The target is an HPr family phosphocarrier protein from Lentisphaerota, or possibly one domain of it. The site centers on a short, largely hydrophobic helix and the loop leading into it. The binder is a 124-residue nanobody, numbered sequentially along its chain rather than by an antibody scheme. All structures and binding outcomes here are computed, and none has experimental support.

Target sequence: MVAKKVVIKNRAGIHCRPSSAIMAEVDKFPDVSFELRAESGTASMHSILELLALGLQQGDEATLQATGKNEAEAIEIIAAAFEREYDFPPQN

Starting nanobody: EVQLVESGGGLVRAGGSLRLSCAASLRSPSLRISAMGWFRQDPGKEREFVAAIVWSNGKTSYPDSVKGRFTISKDNARNAVYLQMNNLKPEDTAVYYCAVDVLRRGEKRAEDYWGQGTQVTVSS

Predicted structure:
Amino acid sequence: MVAKKVVIKNRAGIHCRPSSAIMAEVDKFPDVSFELRAESGTASMHSILELLALGLQQGDEATLQATGKNEAEAIEIIAAAFEREYDFPPQN
Amino acid sequence: EVQLVESGGGLVRAGGSLRLSCAASLRSPSLRISAMGWFRQDPGKEREFVAAIVWSNGKTSYPDSVKGRFTISKDNARNAVYLQMNNLKPEDTAVYYCAVDVLRRGEKRAEDYWGQGTQVTVSS
């Protein structure tokens, strides 16, 4: 098991669209299980409703945990997905 | 297979209340509910998360836009959730969708199922 802190960068937080995008990345690692811990609780990264139930907003911190084959490489990819912008402003 | 039956939408004046219901039918003993929730969608926008309840421990979550006004609850025996919507505002007008995440025994990835949606209209 490895763990990495992430900070939510998306301006609208982790709503439906970012959640779906992140879970699509998680699906690329079938031999790795991911869990997310935040102040509001923990969620499996394999259930969109559990992830949404965390209520993560821009600037929130959470700890991503990965367990499985190649967990160290997988966690870096998923952490980057959490810190990605999904709701682009009209300019950029 | 999973089937969702939604009910309870309609037209209400601002400040009023509505209660939505959603029941899940699980067609296999190998399936269990992980979580249920409600989403809403305005035309031309992405679906907005409204409420969720985790089945194992009853933990609930709401975005700030509805917190304090909406309450999700569950009935384990009926595999149902309810959304009590109080102090409704015109901006709450949307199609409301029930959703369920189910797990099959032996699998880690939950599968999501969605209801067909029920219209909630709040007039000023």

In the starting model, binder Ala35, Phe39, Phe49, Ala52 and Ser61 cover a patch that includes target Leu49, Leu52 and Ala53. In CDR3, Asp101 hydrogen-bonds to target Ser47 and the backbone of Ile48 and Leu49, while Ala110 pairs backbones with target His46. This design is the first parent sequence, and each variant is made from, and compared with, the best sequence so far.

## Variant 1: A52Y and R109N

Predicted binding with A52Y and R109N worsens sharply, and no reliable complex forms. In the parent, CDR2 Ala52 rests on target Ala53, while CDR3 Arg109 lies against target Met23 and His46 and forms a salt bridge with Asp27. Tyrosine may crowd the helix, and asparagine cannot make the salt bridge, but the effects cannot be separated. Both are dropped.

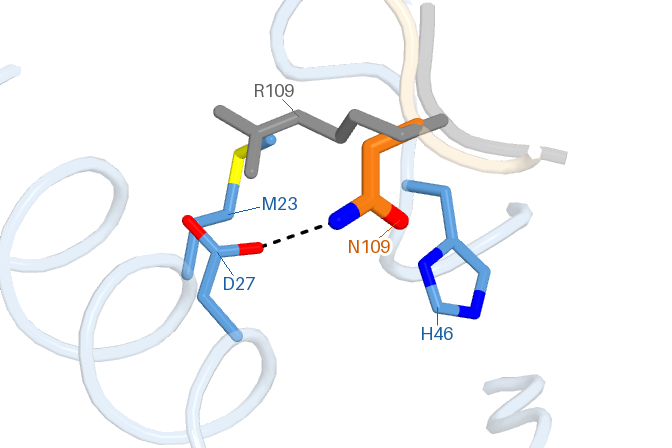
R109N beside target Met23, Asp27 and His46, with the old side chain in gray, the new in orange and target residues in blue. These views use one predicted model apiece and draw its polar contacts as dashes; some don't hold up in repeat predictions, and the text doesn't count them.

## Variant 2: A35D

A35D greatly weakens predicted binding, leaving no well-defined pose. CDR1 Ala35 sits against target Leu49, so aspartate probably forces a charge onto a nonpolar surface, close to the like-charged target Glu50. Alanine stays.

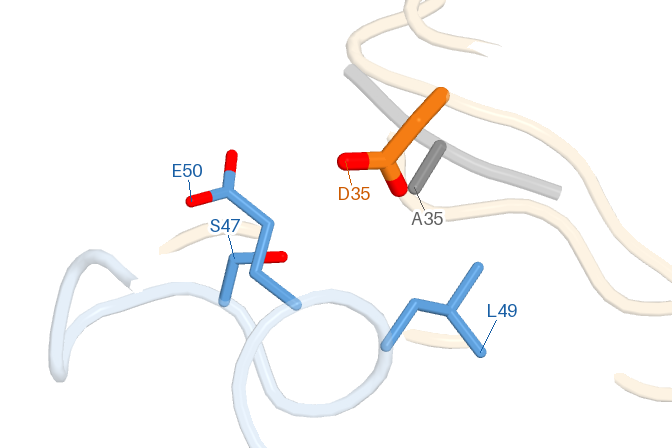
A35D with target Ser47, Leu49 and Glu50.

## Variant 3: V54N and E107S

The predicted affinity of the V54N/E107S variant comes out far ahead of the parent's. Neither original residue has a steady target contact. Asn54 in CDR2 now grazes target Thr42, Glu50 and Ala53, while Ser107 in CDR3 still makes no lasting contact.

Elsewhere, binder Ser34 gains a hydrogen bond to target Ser47, Asn57 bonds to the backbone of target Thr42, and Ala35 meets target Glu50. The loops may be settling more closely, though neither substitution can be credited alone. This becomes the parent sequence.

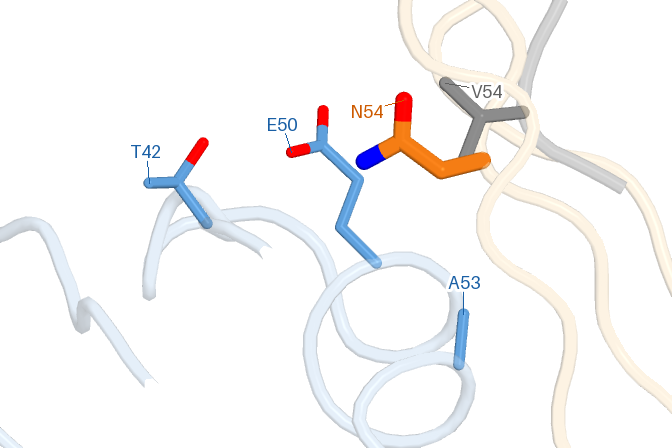
V54N with target Thr42, Glu50 and Ala53.

## Variant 4: A35K

Modelled binding with A35K worsens greatly, and the binder finds no convincing placement. Ala35 here touches target Leu49 and Glu50. Lysine could in principle pair with that glutamate, but with both charges faring badly, the position probably needs something small and neutral. The parent stands.

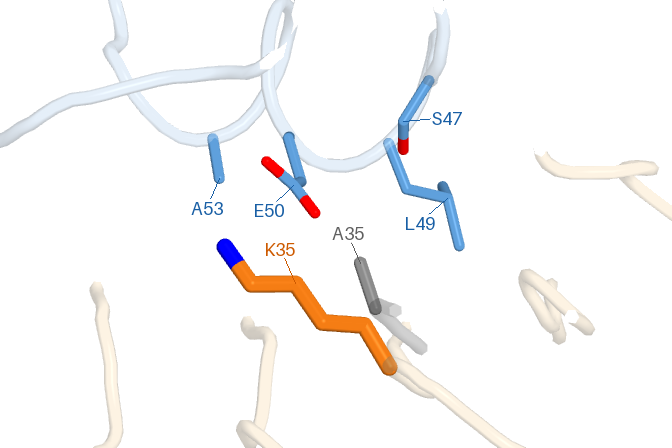
A35K with target Ser47, Leu49, Glu50 and Ala53.

## Variant 5: A52L and T60I

A52L with T60I weakens predicted binding. Leu52 in the binder extends alanine's contact with target Ala53 to Leu49 and Glu50, while Ile60 loses threonine's faint touch on Ala53.

Binder Phe49, Ala99 and Asp112 gain packing, but Ala35 leaves the helix and Ser34 loses its bond to target Ser47. The leucine may be wedging CDR1 away, although it is not tested alone. Neither substitution is kept.

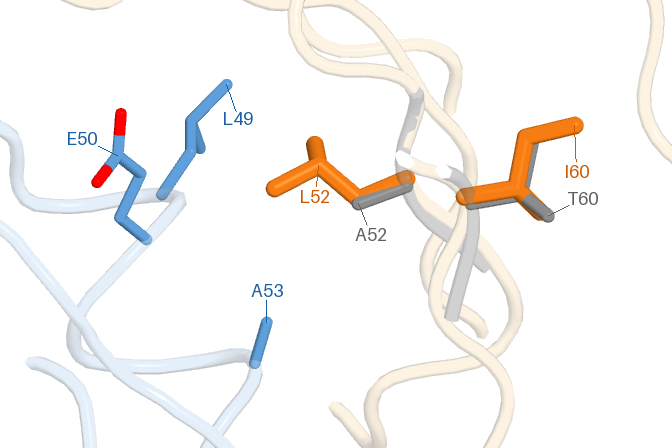
A52L and T60I with target Leu49, Glu50 and Ala53, the old binder laid onto the new pose.

## Variant 6: K59V and K108P

The K59V/K108P variant comes out about even with the parent in predicted affinity. In CDR2, valine keeps Lys59's contact with target Ser40 but loses Leu54 and the bond to the Ala53 backbone. In CDR3, Lys108 packs against target Pro30 and His46 and bonds to the backbone of Pro30 and Val32, whereas proline makes a backbone hydrogen bond to His46. Neither lysine appears essential, and the parent is retained.

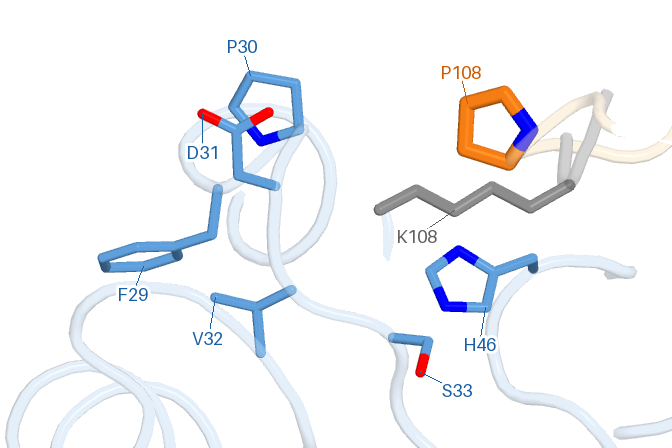
K108P with target Phe29, Pro30, Asp31, Val32, Ser33 and His46.

## Variant 7: K59S

Predicted binding with K59S holds. Serine trades lysine's contacts with target Ser40, Ala53 and Leu54 for a hydrogen bond to the Ser40 backbone, apparently a fair exchange. Lysine stays.

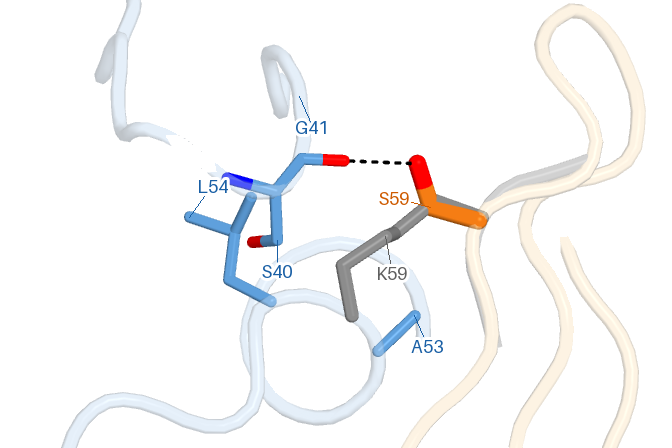
K59S with target Ser40, Gly41, Ala53 and Leu54.

## Variant 8: L103P

L103P improves predicted binding. Neither leucine nor proline steadily touches the target, so the effect is likely indirect, perhaps through a stiffer CDR3. Binder Phe49 gains target Cys16, Lys108 shifts from target Pro30's backbone toward Asp31 and Ser33, and Arg109 loses target His46. Pro103 joins the parent sequence.

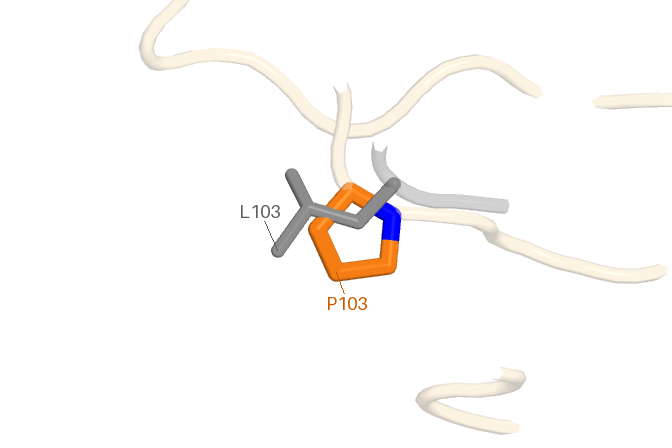
L103P, with no target residue close enough to be drawn.

## Variant 9: D112H

The computed affinity of the D112H variant comes out ahead. Asp112 in CDR3 only brushes target Ile48, whereas histidine packs against Leu49, and a ring plausibly suits that leucine better than a carboxylate does.

Binder Ser107 now hydrogen-bonds to target Pro30 and His46, and Ser34 switches from target Ser47 to Glu50. Lys59 and Lys108 lose some packing. His112 is carried forward.

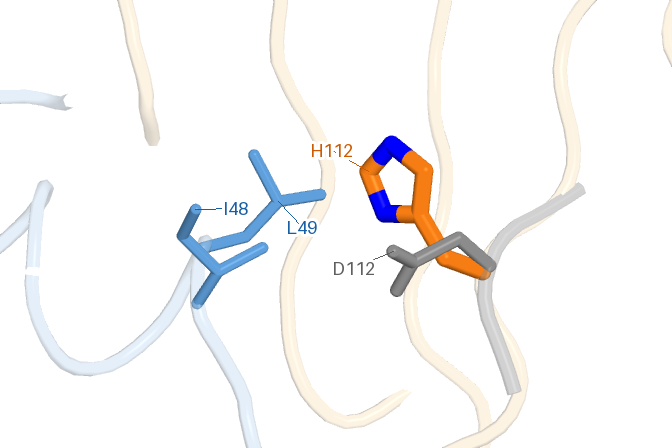
D112H with target Ile48 and Leu49.

## Variant 10: H112N

Predicted binding with H112N worsens. Asparagine only skims target Ile48 and Leu49. Binder Ser107 loses its hydrogen bonds and Ala52 loses target Leu52, although Lys108 gains contacts. Since neutral asparagine also trails histidine, the ring's packing probably matters beyond the removal of aspartate's charge. Histidine stays.

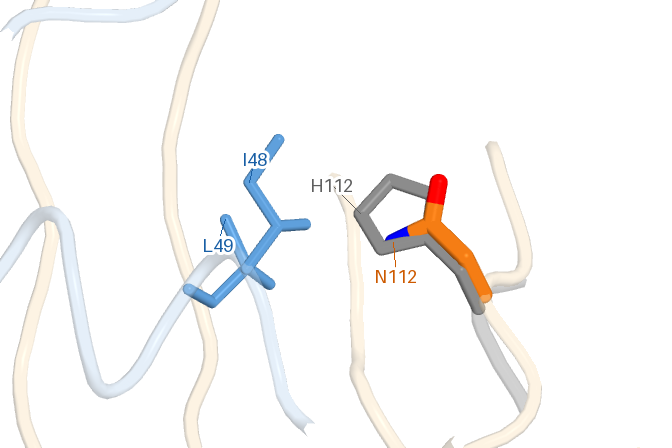
H112N with target Ile48 and Leu49.

## Variant 11: S34Y and S61I

S34Y with S61I strongly weakens predicted binding. Tyr34 in CDR1 still touches target Glu50 but loses serine's hydrogen bond to it. Ile61 in CDR2 packs against target Leu52 and Gly55, giving up serine's bond to the Leu52 backbone and its contact with Ala53.

Binder Ser107's bonds and Ala52's contact with target Leu52 also disappear. Bulk seems a poor substitute for these polar contacts, though either substitution could be responsible. Both are dropped.

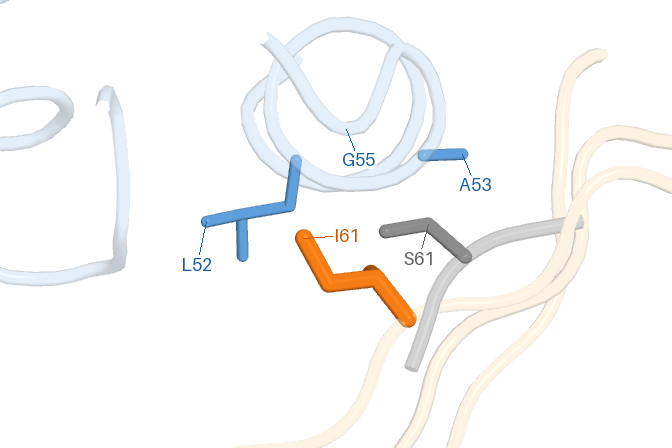
S61I with target Leu52, Ala53 and Gly55.

## Variant 12: A99V and D101F

The A99V/D101F variant comes out far behind in predicted affinity, with no dependable pose. In CDR3, Ala99 lightly touches target Leu49, while Asp101 bonds to target Ser47 and the backbone of Ile48 and Leu49. A carboxylate suits the free amide groups at a helix's start, which phenylalanine cannot satisfy. Valine may add crowding, and the parent stands.

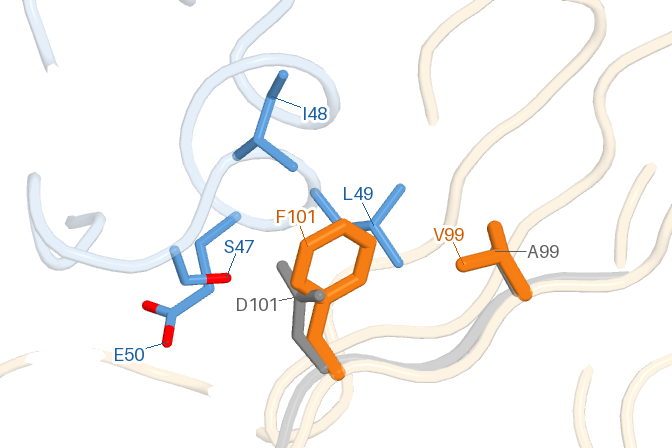
D101F and A99V with target Ser47, Ile48, Leu49 and Glu50, the variant laid onto the earlier design's pose.

## Variant 13: S61L

Modelled binding with S61L worsens sharply, and the complex no longer forms reliably. Leucine cannot make serine's bond to the backbone of target Leu52 and is probably too large beside Ala53. This suggests that S61I also contributes to the loss in variant 11. Serine stays.

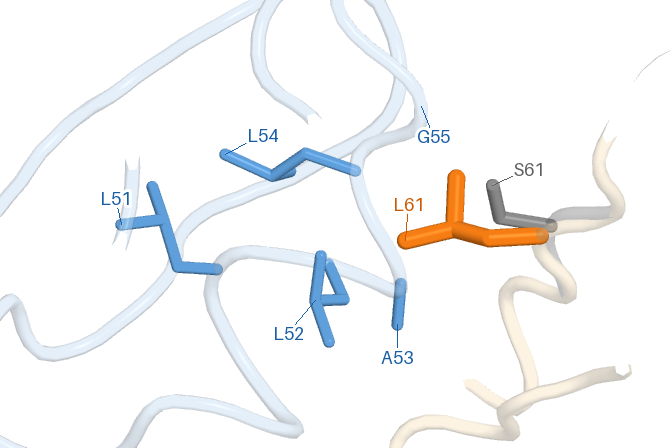
S61L with target Leu51, Leu52, Ala53, Leu54 and Gly55, the variant laid onto the earlier design's pose.

## Variant 14: G37E

G37E greatly weakens predicted binding, leaving the binder's placement unresolved. Gly37, at the end of CDR1, just touches target Leu49. Its lack of a side chain probably leaves room for that leucine, which glutamate would fill with bulk and charge. Glycine stays.

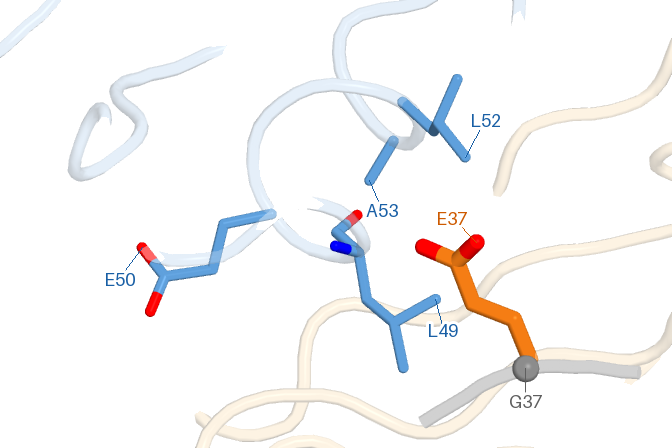
G37E with target Leu49, Glu50, Leu52 and Ala53.

## Variant 15: K59M

The predicted affinity of the K59M variant comes out behind. Methionine touches target Ser40 just as lysine does, so local contacts do not explain the result. Farther off, binder Ser107 loses its hydrogen bonds, while Ser34 and Lys108 gain contacts. The parent is unchanged.

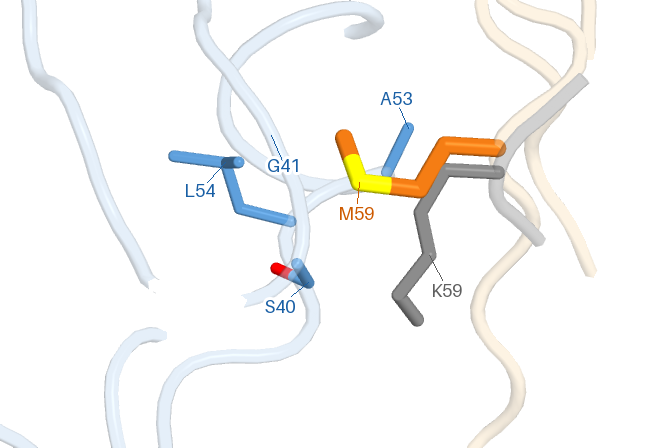
K59M with target Ser40, Gly41, Ala53 and Leu54.

## Variant 16: D101M

Predicted binding with D101M worsens drastically, and no credible pose remains. Methionine cannot replace aspartate's hydrogen bonds to target Ser47 and the start of the helix. Changing this position alone is enough to lose the modelled complex, so Asp101 stays.

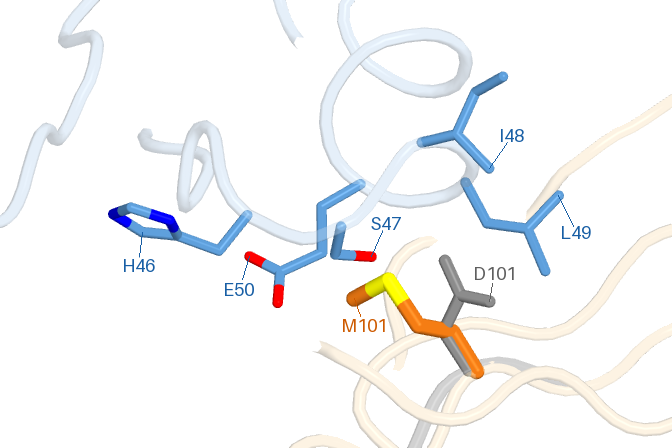
D101M with target His46, Ser47, Ile48, Leu49 and Glu50, the variant laid onto the earlier design's pose.

## Variant 17: T60N

T60N has essentially no effect on predicted binding. Both side chains only graze target Ala53, which suggests a peripheral position, and binder Lys59 regains target Leu54. Threonine is retained.

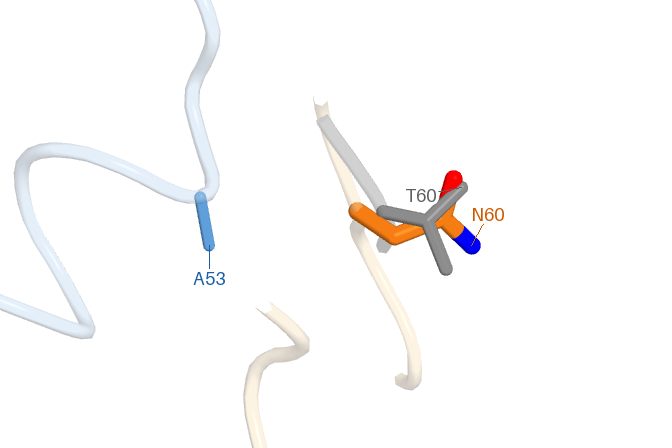
T60N with target Ala53.

## The resulting design

The best design is variant 9, carrying V54N, L103P, E107S and D112H. Its interface is modelled with confidence, and its predicted binding is far better than the starting nanobody's.

Final sequence: EVQLVESGGGLVRAGGSLRLSCAASLRSPSLRISAMGWFRQDPGKEREFVAAINWSNGKTSYPDSVKGRFTISKDNARNAVYLQMNNLKPEDTAVYYCAVDVPRRGSKRAEHYWGQGTQVTVSS

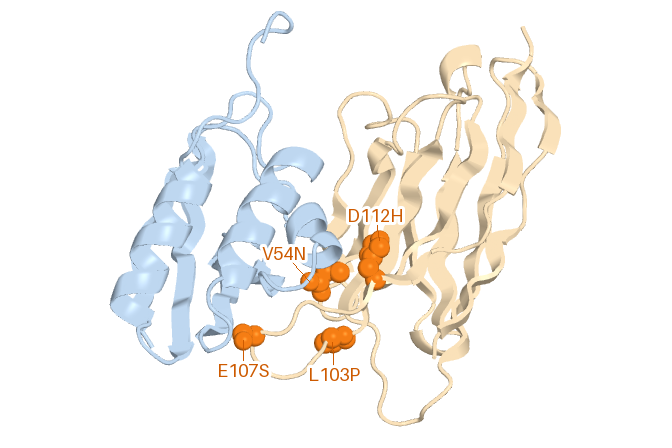
The whole final complex, with the target in pale blue, the binder in pale orange and side chains that differ from the start as orange spheres.

## What this target wants

The predictions favor a close fit around target Leu49, Leu52 and Ala53. Small binder residues, Ala35, Gly37 and probably Ala52, leave room for the helix, while Phe39, Phe49 and His112 supply packing. Only the histidine among those three is tested directly, and it outperforms both aspartate and asparagine.

They also favor short polar side chains along the helix: Asp101 at its start, Ser61 at the backbone of target Leu52 and, less certainly, Ser34 at target Glu50. CDR3 adds Ala110's backbone pairing with target His46 and Arg109's salt bridge to target Asp27, although neither is tested alone. Pro103 and the Asn54/Ser107 pair appear to help partly by positioning the loops. Binder positions 59, 60 and 108 tolerate some changes, though not methionine at 59.

The models argue against long or charged side chains at binder positions 35 and 37, bulk at 61 and probably 52, and hydrophobic replacements for Asp101.